The target, a bacterial RNA ligase partner protein: MKIVIDTSVITNPYSFKEISNSIEGAVNWLIEKLKNNKEIKVYLTPNTLNEISTFIKIPDIFQKFFRVKTPNRYKVKIPGIVLYNFLSEIRDRINRGLRVSEKAVREFEDKDKAIKYLRENYRRVMREGIIDSKEDADTILLAIEQKAILSTADEGQIKLAMDLGIEIIEPQKFYSLFL

The starting design, a 72-residue minibinder: SDEFDKLLKKLLDALSKLVKSGKDSEDFFANLSDFLDALDEFFDYAFEQNDSSEIDKFLKEFDKEFDKAVES

Computed backbone of the complex, before any changes:
Amino acid sequence: MKIVIDTSVITNPYSFKEISNSIEGAVNWLIEKLKNNKEIKVYLTPNTLNEISTFIKIPDIFQKFFRVKTPNRYKVKIPGIVLYNFLSEIRDRINRGLRVSEKAVREFEDKDKAIKYLRENYRRVMREGIIDSKEDADTILLAIEQKAILSTADEGQIKLAMDLGIEIIEPQKFYSLFL
Amino acid sequence: SDEFDKLLKKLLDALSKLVKSGKDSEDFFANLSDFLDALDEFFDYAFEQNDSSEIDKFLKEFDKEFDKAVES
């Protein structure tokens, strides 16, 4: 069984709440389980490892048990349904952003304050929960390349994985595989 | 205005590049990011100018590209 994990599996306390009270504890627990279970192979991207490293000091033995790999971005084609779903989502977000614009004009007497409100809220509405970088997409590409199950709590990862036919397991279920 | 024309052209070029990449390009996510950046820039300026007519122009062109993506 091959499983790709993203940052949320390791750093979100809800992911490991039944296992440990800390990120360090969850990582050490997984290392011990991977020592004793050669049937489950856990993969992550270098970007994911770098993100985890901002929360904890990565144990020196981490890469003995976790498979850190960069996917080949040139081998994965993006199906037309992925483009369609992104364009549809962008259209919906533009419409929601226009409603924020109308509300700001109605509720703010000071035009400069209204514009500031619009800029701050519009960008949030447009970008929240969209995978828009090569590095974040690498988790999905690695799952395709390895023919692996994806474990993530990130809504953007989940939506893209579903569009690509990747099997998903919840982070809590990922941890339960080792019990 | 000249600034609207510049921003709209940049935005529509980024949209076209994204649509062309969505089937066969390893650069799909980079093109998506470039498109969203151009979109932010266009809408920031449109909000500053309080001018919805340029937004309507963009949405009309966006719908054309959306229809093309559906047909493929």
């Amino acid at each position: 069984m091959k499983i790709v994990i993203d940052t949320s599996v390791i750093t979100n306390p809800y992911s490991f709440k039944e296992i440990s009270n800390s990120i360090e504890g969850a990582v050490n627990w997984l290392i011990e389980k991977l020592k004793n279970n050669k049937e489950i192979k856990v993969y992550l991207t270098p970007n994911t490892l770098n993100e985890i490293s901002t929360f904890i000091k990565i144990p020196d033995i981490f890469q003995k048990f976790f498979r850190v790999k960069t996917p080949n971005r040139y081998k994965v084609k993006i199906p037309g349904i992925v483009l369609y779903n992104f364009l549809s989502e962008i259209r919906d977000r533009i419409n929601r952003g226009l409603r924020v614009s109308e509300k700001a004009v109605r509720e703010f007497e000071d035009k400069d304050k209204a514009i500031k409100y619009l800029r701050e809220n519009y960008r949030r509405v447009m970008r929240e929960g969209i995978i828009d970088s090569k590095e974040d997409a690498d988790t999905i590409l690695l799952a395709i390349e390895q023919k692996a199950i994806l474990s993530t709590a990130d809504e953007g990862q989940i939506k893209l994985a579903m569009d690509l036919g990747i099997e998903i397991i919840e982070p809590q279920k990922f941890y339960s595989l080792f019990l | 205005s000249d600034e609207f024309d510049k921003l709209l052209k940049k935005l529509l070029d980024a949209l076209s590049k994204l649509v062309k990449s969505g089937k066969d390009s390893e650069d799909f996510f980079a093109n998506l990011s470039d498109f969203l950046d151009a979109l932010d820039e266009f809408f920031d300026y449109a909000f500053e100018q309080n001018d919805s007519s340029e937004i309507d122009k963009f949405l009309k062109e966006f719908d054309k590209e959306f229809d093309k993506a559906v047909e493929s």

The site was a largely helical surface of the target, where hydrophobic residues such as L83, F86, L87, I90 and I94 were accompanied by the basic R73, R91, R119, R127 and K134. The binder met it mainly through its second and third helices. Every structure and binding effect described here came from a prediction model and is at best a reasonable guess, not a measurement. Each round made one swap in the current lead, the best binder up to that point.

Round 1 changed A to K at position 69, in the third helix, where the alanine rested against target L83. The variant was predicted to bind worse. The lysine still lay against L83, while binder F28 lost contact with target V82 and binder L36 stopped packing against target R127. A long, charged side chain may have been a poor neighbor for this hydrophobic patch.

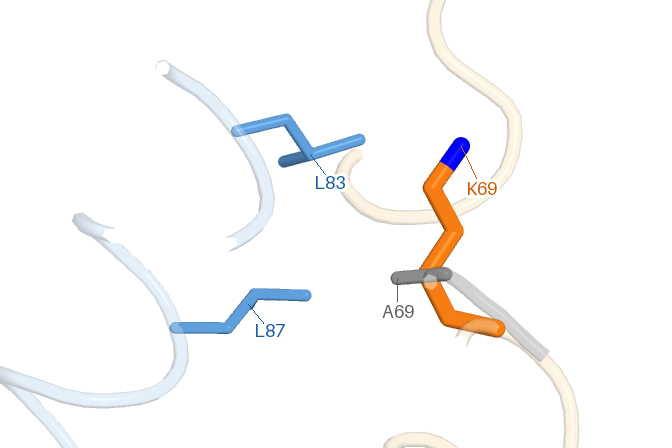
A to K at position 69 beside target L83 and L87, with the old side chain gray, the new one orange and target residues blue. Each close-up shows one of several predicted models, with close polar atoms joined by dashes; the text goes by what most predictions agree on, which may be fewer bonds.

In round 2, the swap was F to M at position 62, whose ring lay against target L87, I90 and R91. Predicted affinity fell. The variant could not be placed on the target with confidence, so its contacts were unknown. A flexible methionine possibly filled this space less well than the broad, rigid ring.

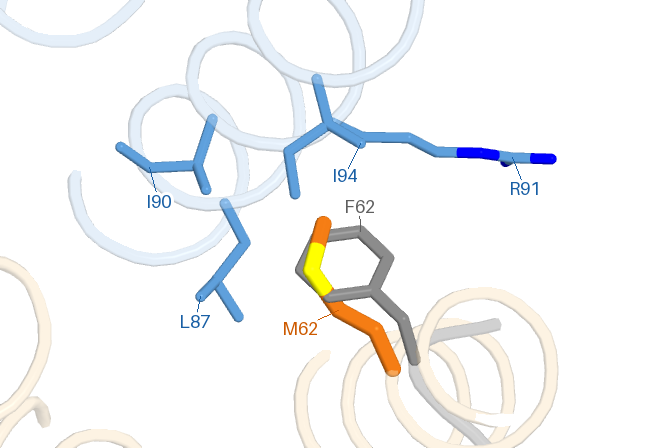
F to M at position 62, with target L87, I90, R91 and I94.

Round 3 moved to the first helix, with L to V at position 18, where the leucine only grazed target L83 and L87. Predicted binding was greatly reduced, and no reliable arrangement of the complex emerged. Such light contacts hardly explained the loss; the leucine may also have supported the binder's own fold, which the shorter, less helix-friendly valine could have disturbed.

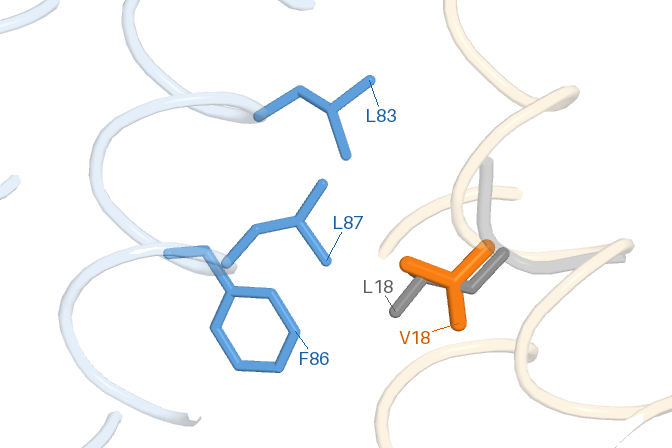
L to V at position 18, with target L83, F86 and L87.

Round 4 tried E to I at position 48, a second-helix glutamate that formed a salt bridge with target R119. Predicted binding was essentially unchanged, and the swap was not kept. The isoleucine leaned on target I115 instead. Either this hydrophobic contact made up for the lost charge pair, or neither contributed much.

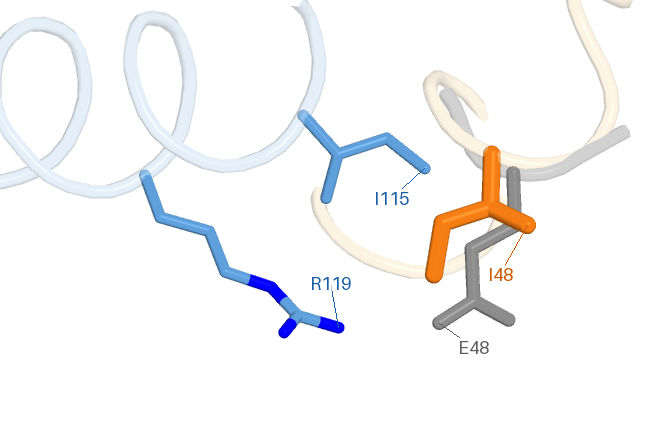
E to I at position 48, with target I115 and R119.

The swap in round 5 was F to W at position 35, where the second helix met target I90. It was predicted to destabilize the complex severely. The modelled placement was too uncertain to give new contacts, but the larger tryptophan ring plausibly did not fit the space that phenylalanine had occupied.

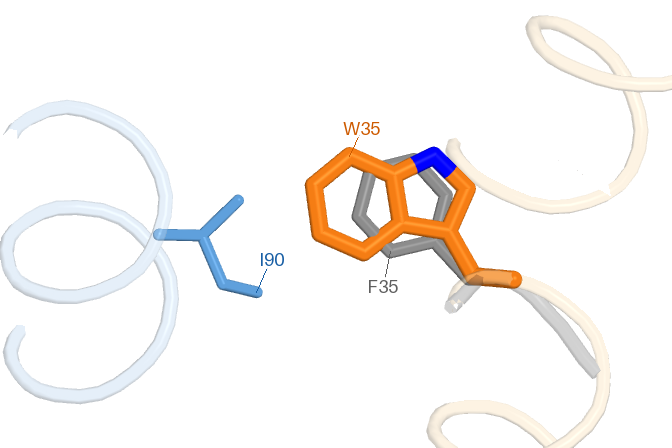
F to W at position 35, overlaid on the earlier design's pose, with target I90.

Round 6 changed A to E at position 30, a second-helix residue that just brushed target K134. The variant was predicted to bind better and became the current lead. The glutamate also made only marginal contact with K134, so direct contacts did not account for the gain. Attraction between the new negative charge and the nearby lysine was a reasonable explanation, since opposite charges need not touch to interact.

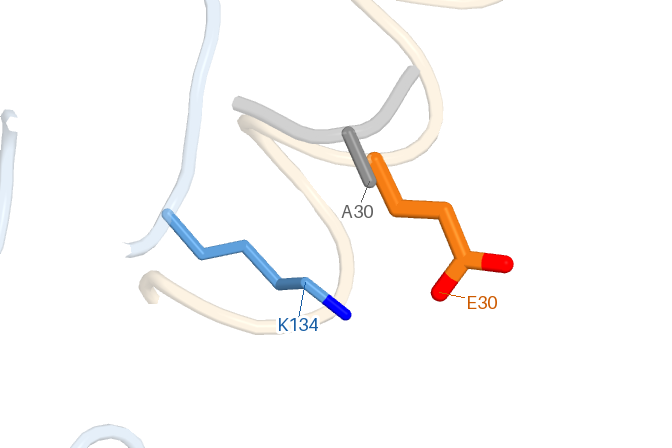
A to E at position 30, with target K134.

With E30 in place, round 7 tested D to Y at position 27, near the start of the second helix, where the aspartate had no consistent contact with the target. Predicted affinity fell sharply. The tyrosine found no lasting partner either, but neighboring contacts shifted: binder D24 left target Y74, and binder S25 exchanged its backbone hydrogen bond with target R73 for a bond to target V76. Aspartate often stabilizes the first turn of a helix, and it may have held this stretch in position.

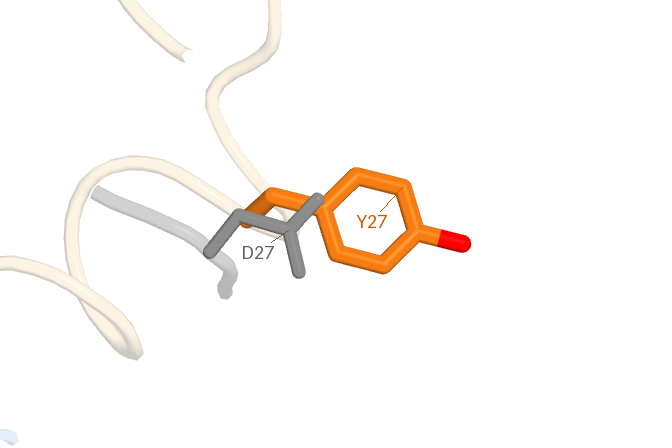
D to Y at position 27, with no target residue near enough to show.

Round 8 changed E to M at position 26. In the current lead, this glutamate lay against target R73, Y74 and K134 and formed salt bridges with both basic residues. The variant was predicted to bind much worse. Methionine touched the same residues but could not pair with their charges, and the contacts of binder D24 and S25 were rearranged. Packing alone apparently could not replace the salt bridges.

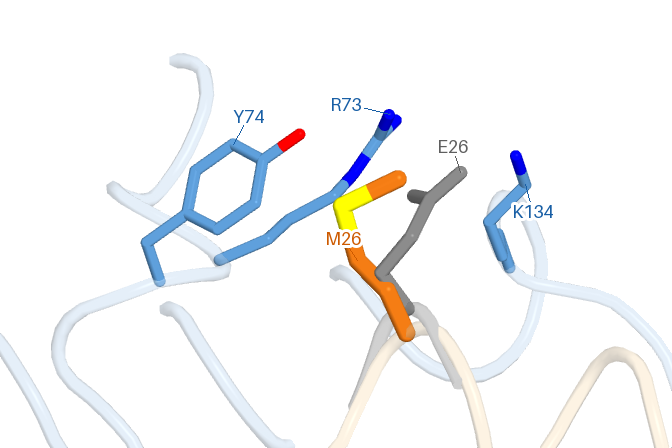
E to M at position 26, with target R73, Y74 and K134.

In round 9, the swap was D to F at position 63, a third-helix aspartate that formed a salt bridge with target R91. Predicted binding was strongly reduced, and the binder's position on the target became uncertain. Losing the charge pair and putting a bulky hydrophobic ring at a polar site could both have contributed.

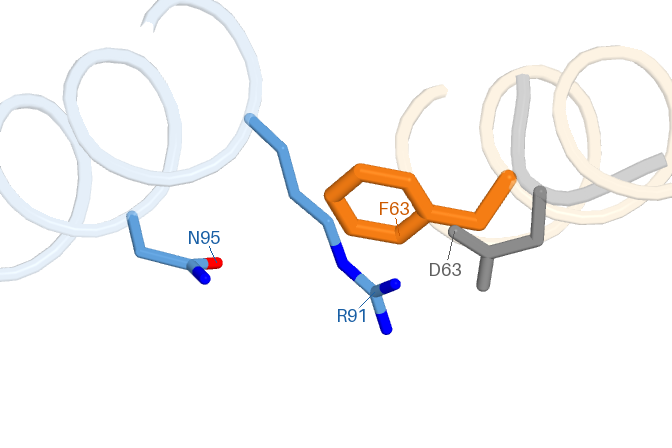
D to F at position 63, with target R91 and N95.

Round 10 tried G to V at position 22, in the loop between the first two helices, where the glycine lightly touched target I78. The result was far inferior by the score. Valine reached target L83 and some contacts formed elsewhere, but binder D24 and S25 lost contacts with target Y74 and R73, respectively. Glycine permits backbone angles that valine resists, so the loop probably changed shape at the expense of these neighbors.

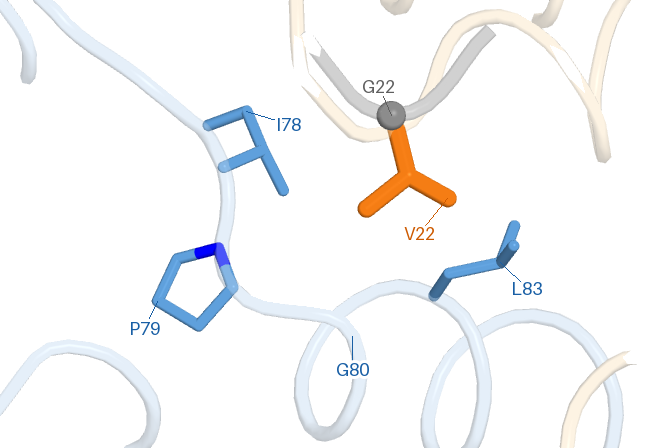
G to V at position 22, with target I78, P79, G80 and L83.

Round 11 changed F to I at position 43, where the second-helix ring sat against target I94 and Y122. Predicted affinity dropped steeply. No trustworthy pose was obtained, leaving the reason tentative: isoleucine, although hydrophobic, lacked the reach and flat aromatic face that may have suited Y122.

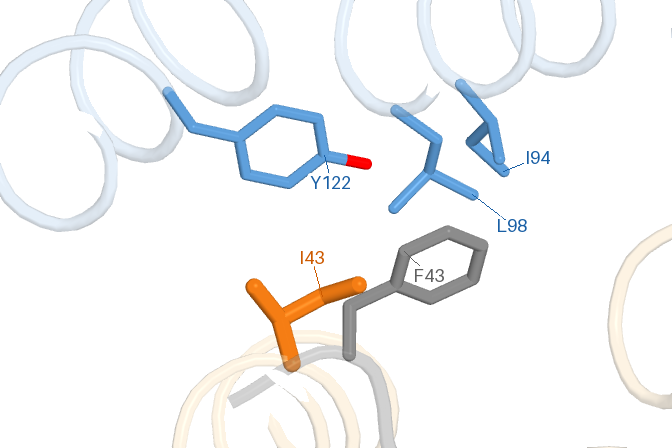
F to I at position 43, with target I94, L98 and Y122.

Round 12 tested A to Q at position 69, where the alanine of the current lead only skimmed target L83 and L87. The swap was predicted to destabilize the complex markedly. Glutamine settled against L83, while binder L18 lost its contact with that residue and binder D24 and S25 lost contacts with the target loop. Together with the lysine result, this suggested that long polar side chains, charged or not, fitted poorly here.

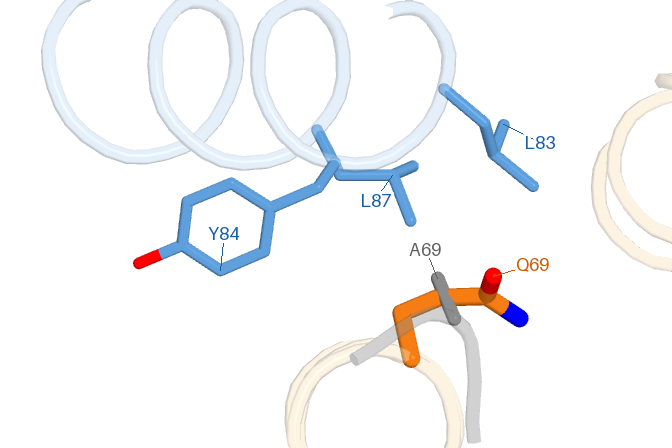
A to Q at position 69, with target L83, Y84 and L87.

The swap in round 13 was E to G at position 26, the glutamate that bridged target R73 and K134 and touched Y74. Predicted binding was reduced. Glycine made only a backbone hydrogen bond with R73, and binder S25 formed new hydrogen bonds to the target backbone. These bonds may have made the loss milder than with methionine, but both swaps pointed to the value of the negative charge.

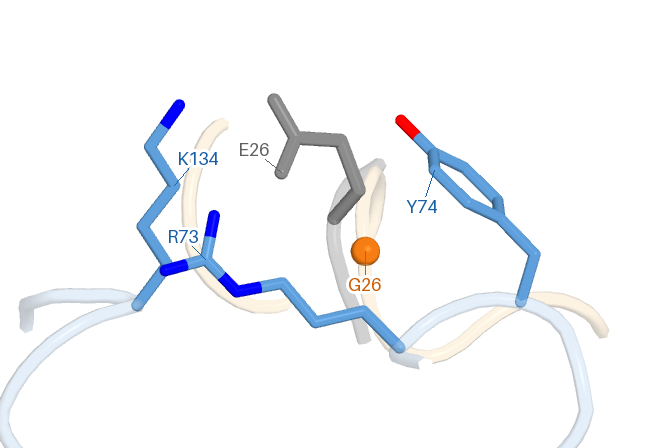
E to G at position 26, with target R73, Y74 and K134.

Round 14 changed F to M at position 66, where the third helix lay across target Y84, L87 and S88. Predicted affinity rose, and this variant, carrying both E30 and M66, became the current lead. Methionine kept those partners and also reached target R91. Elsewhere, binder L36 gained contact with target I130, and binder F29 lost contact with target L160. The flexible side chain may have followed this surface more closely than the rigid ring had.

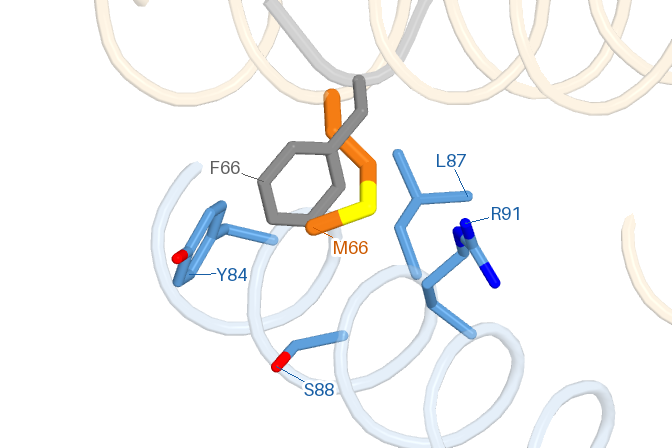
F to M at position 66, with target Y84, L87, S88 and R91.

Round 15 applied D to Y at position 27 to the new lead, in which the aspartate still had no regular target partner. The variant was predicted to bind far worse. Tyrosine again made no stable contact, and again the links from binder D24 to target Y74 and from binder S25 to the backbone of target R73 were lost. The repetition supported an indirect, structural role for D27.

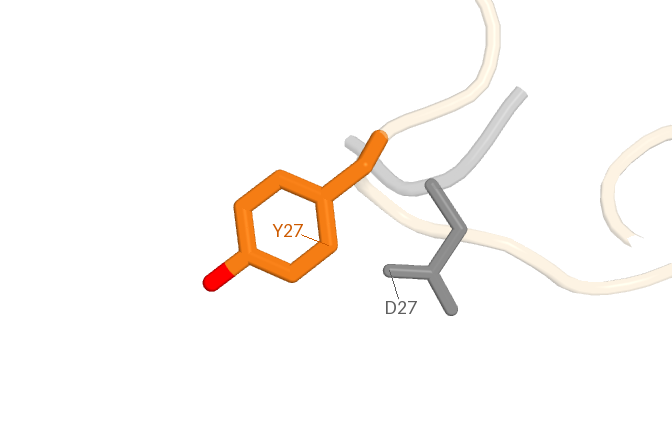
D to Y at position 27 in the M66 design, with no target residue within drawing range.

Round 16 brought F to I at position 43 into the same lead, where the ring rested on target Y122. Predicted binding was greatly reduced. This time the contacts could be read: isoleucine still touched Y122, but binder K23 and S25 lost their backbone-to-backbone hydrogen bonds with target I78 and R73, despite some new contacts nearby. The smaller, branched side chain perhaps altered how the whole helix was seated.

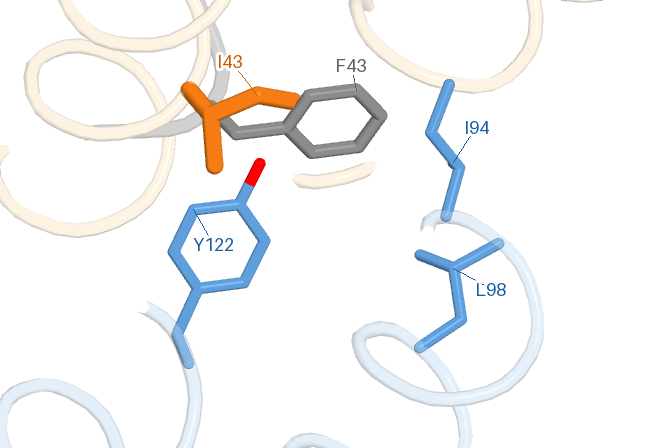
F to I at position 43 in the M66 design, with target I94, L98 and Y122.

Round 17 changed M to L at position 66, where methionine contacted target Y84, L87, S88 and R91. The variant was predicted to bind worse. Leucine had the same partners, so the local contacts did not explain the difference, although binder L18, K23 and D24 lost contacts farther away. Since methionine outranked both leucine and phenylalanine, an unbranched, adaptable chain may have allowed the best overall fit.

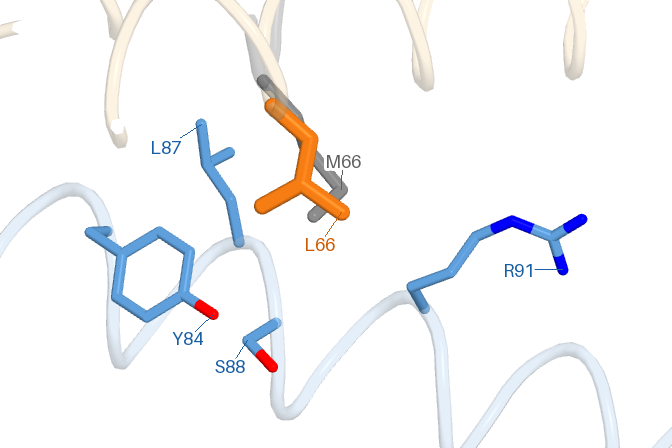
M to L at position 66, with target Y84, L87, S88 and R91.

The best design overall combined A to E at position 30 with F to M at position 66. It was predicted to bind far better than the starting design, and its confidently modelled interface included a salt bridge between binder E30 and target K134.

Its sequence was: SDEFDKLLKKLLDALSKLVKSGKDSEDFFENLSDFLDALDEFFDYAFEQNDSSEIDKFLKEFDKEMDKAVES

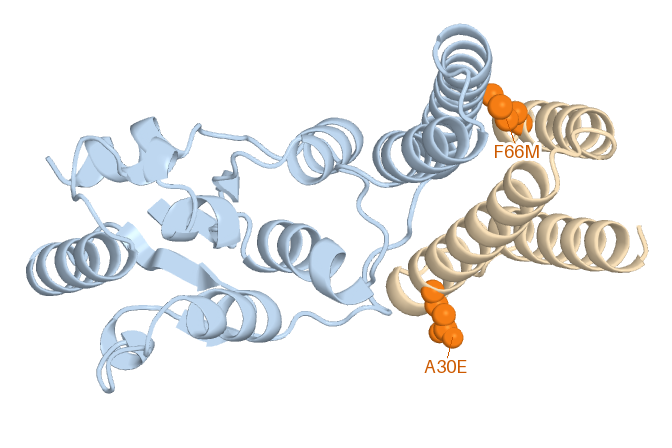
The whole final complex, with the target pale blue, the binder pale orange and the changed side chains, E30 and M66, as orange spheres.

Taken together, the predictions favored a hydrophobic binder face bordered by acidic residues. Binder F28, F29, L32, F35, L36, L39, F43 and F47 in the second helix, with L59, F62 and M66 in the third, supplied most of the packing, although many of these were never varied. Where tested, shape mattered: phenylalanine was preferred at positions 35, 43 and 62, flexible methionine at 66 and leucine at 18. Negative charge was favored at binder positions 26 and 30, facing target R73 and K134, and at 63, facing target R91. Binder D37 and D40 paired with target R127, and binder D44 with target R123, but these went untested, while the salt bridge at position 48 appeared replaceable.

The predictions also favored keeping binder G22 and D27, which seemed to position the loop and helix start that met target R73, Y74 and I78, and keeping a small residue at position 69. They argued against removing the charge at 26 or 63, resizing the rings at 35, 43 or 62, placing long polar side chains at 69, and assuming that a residue with little target contact was free to change.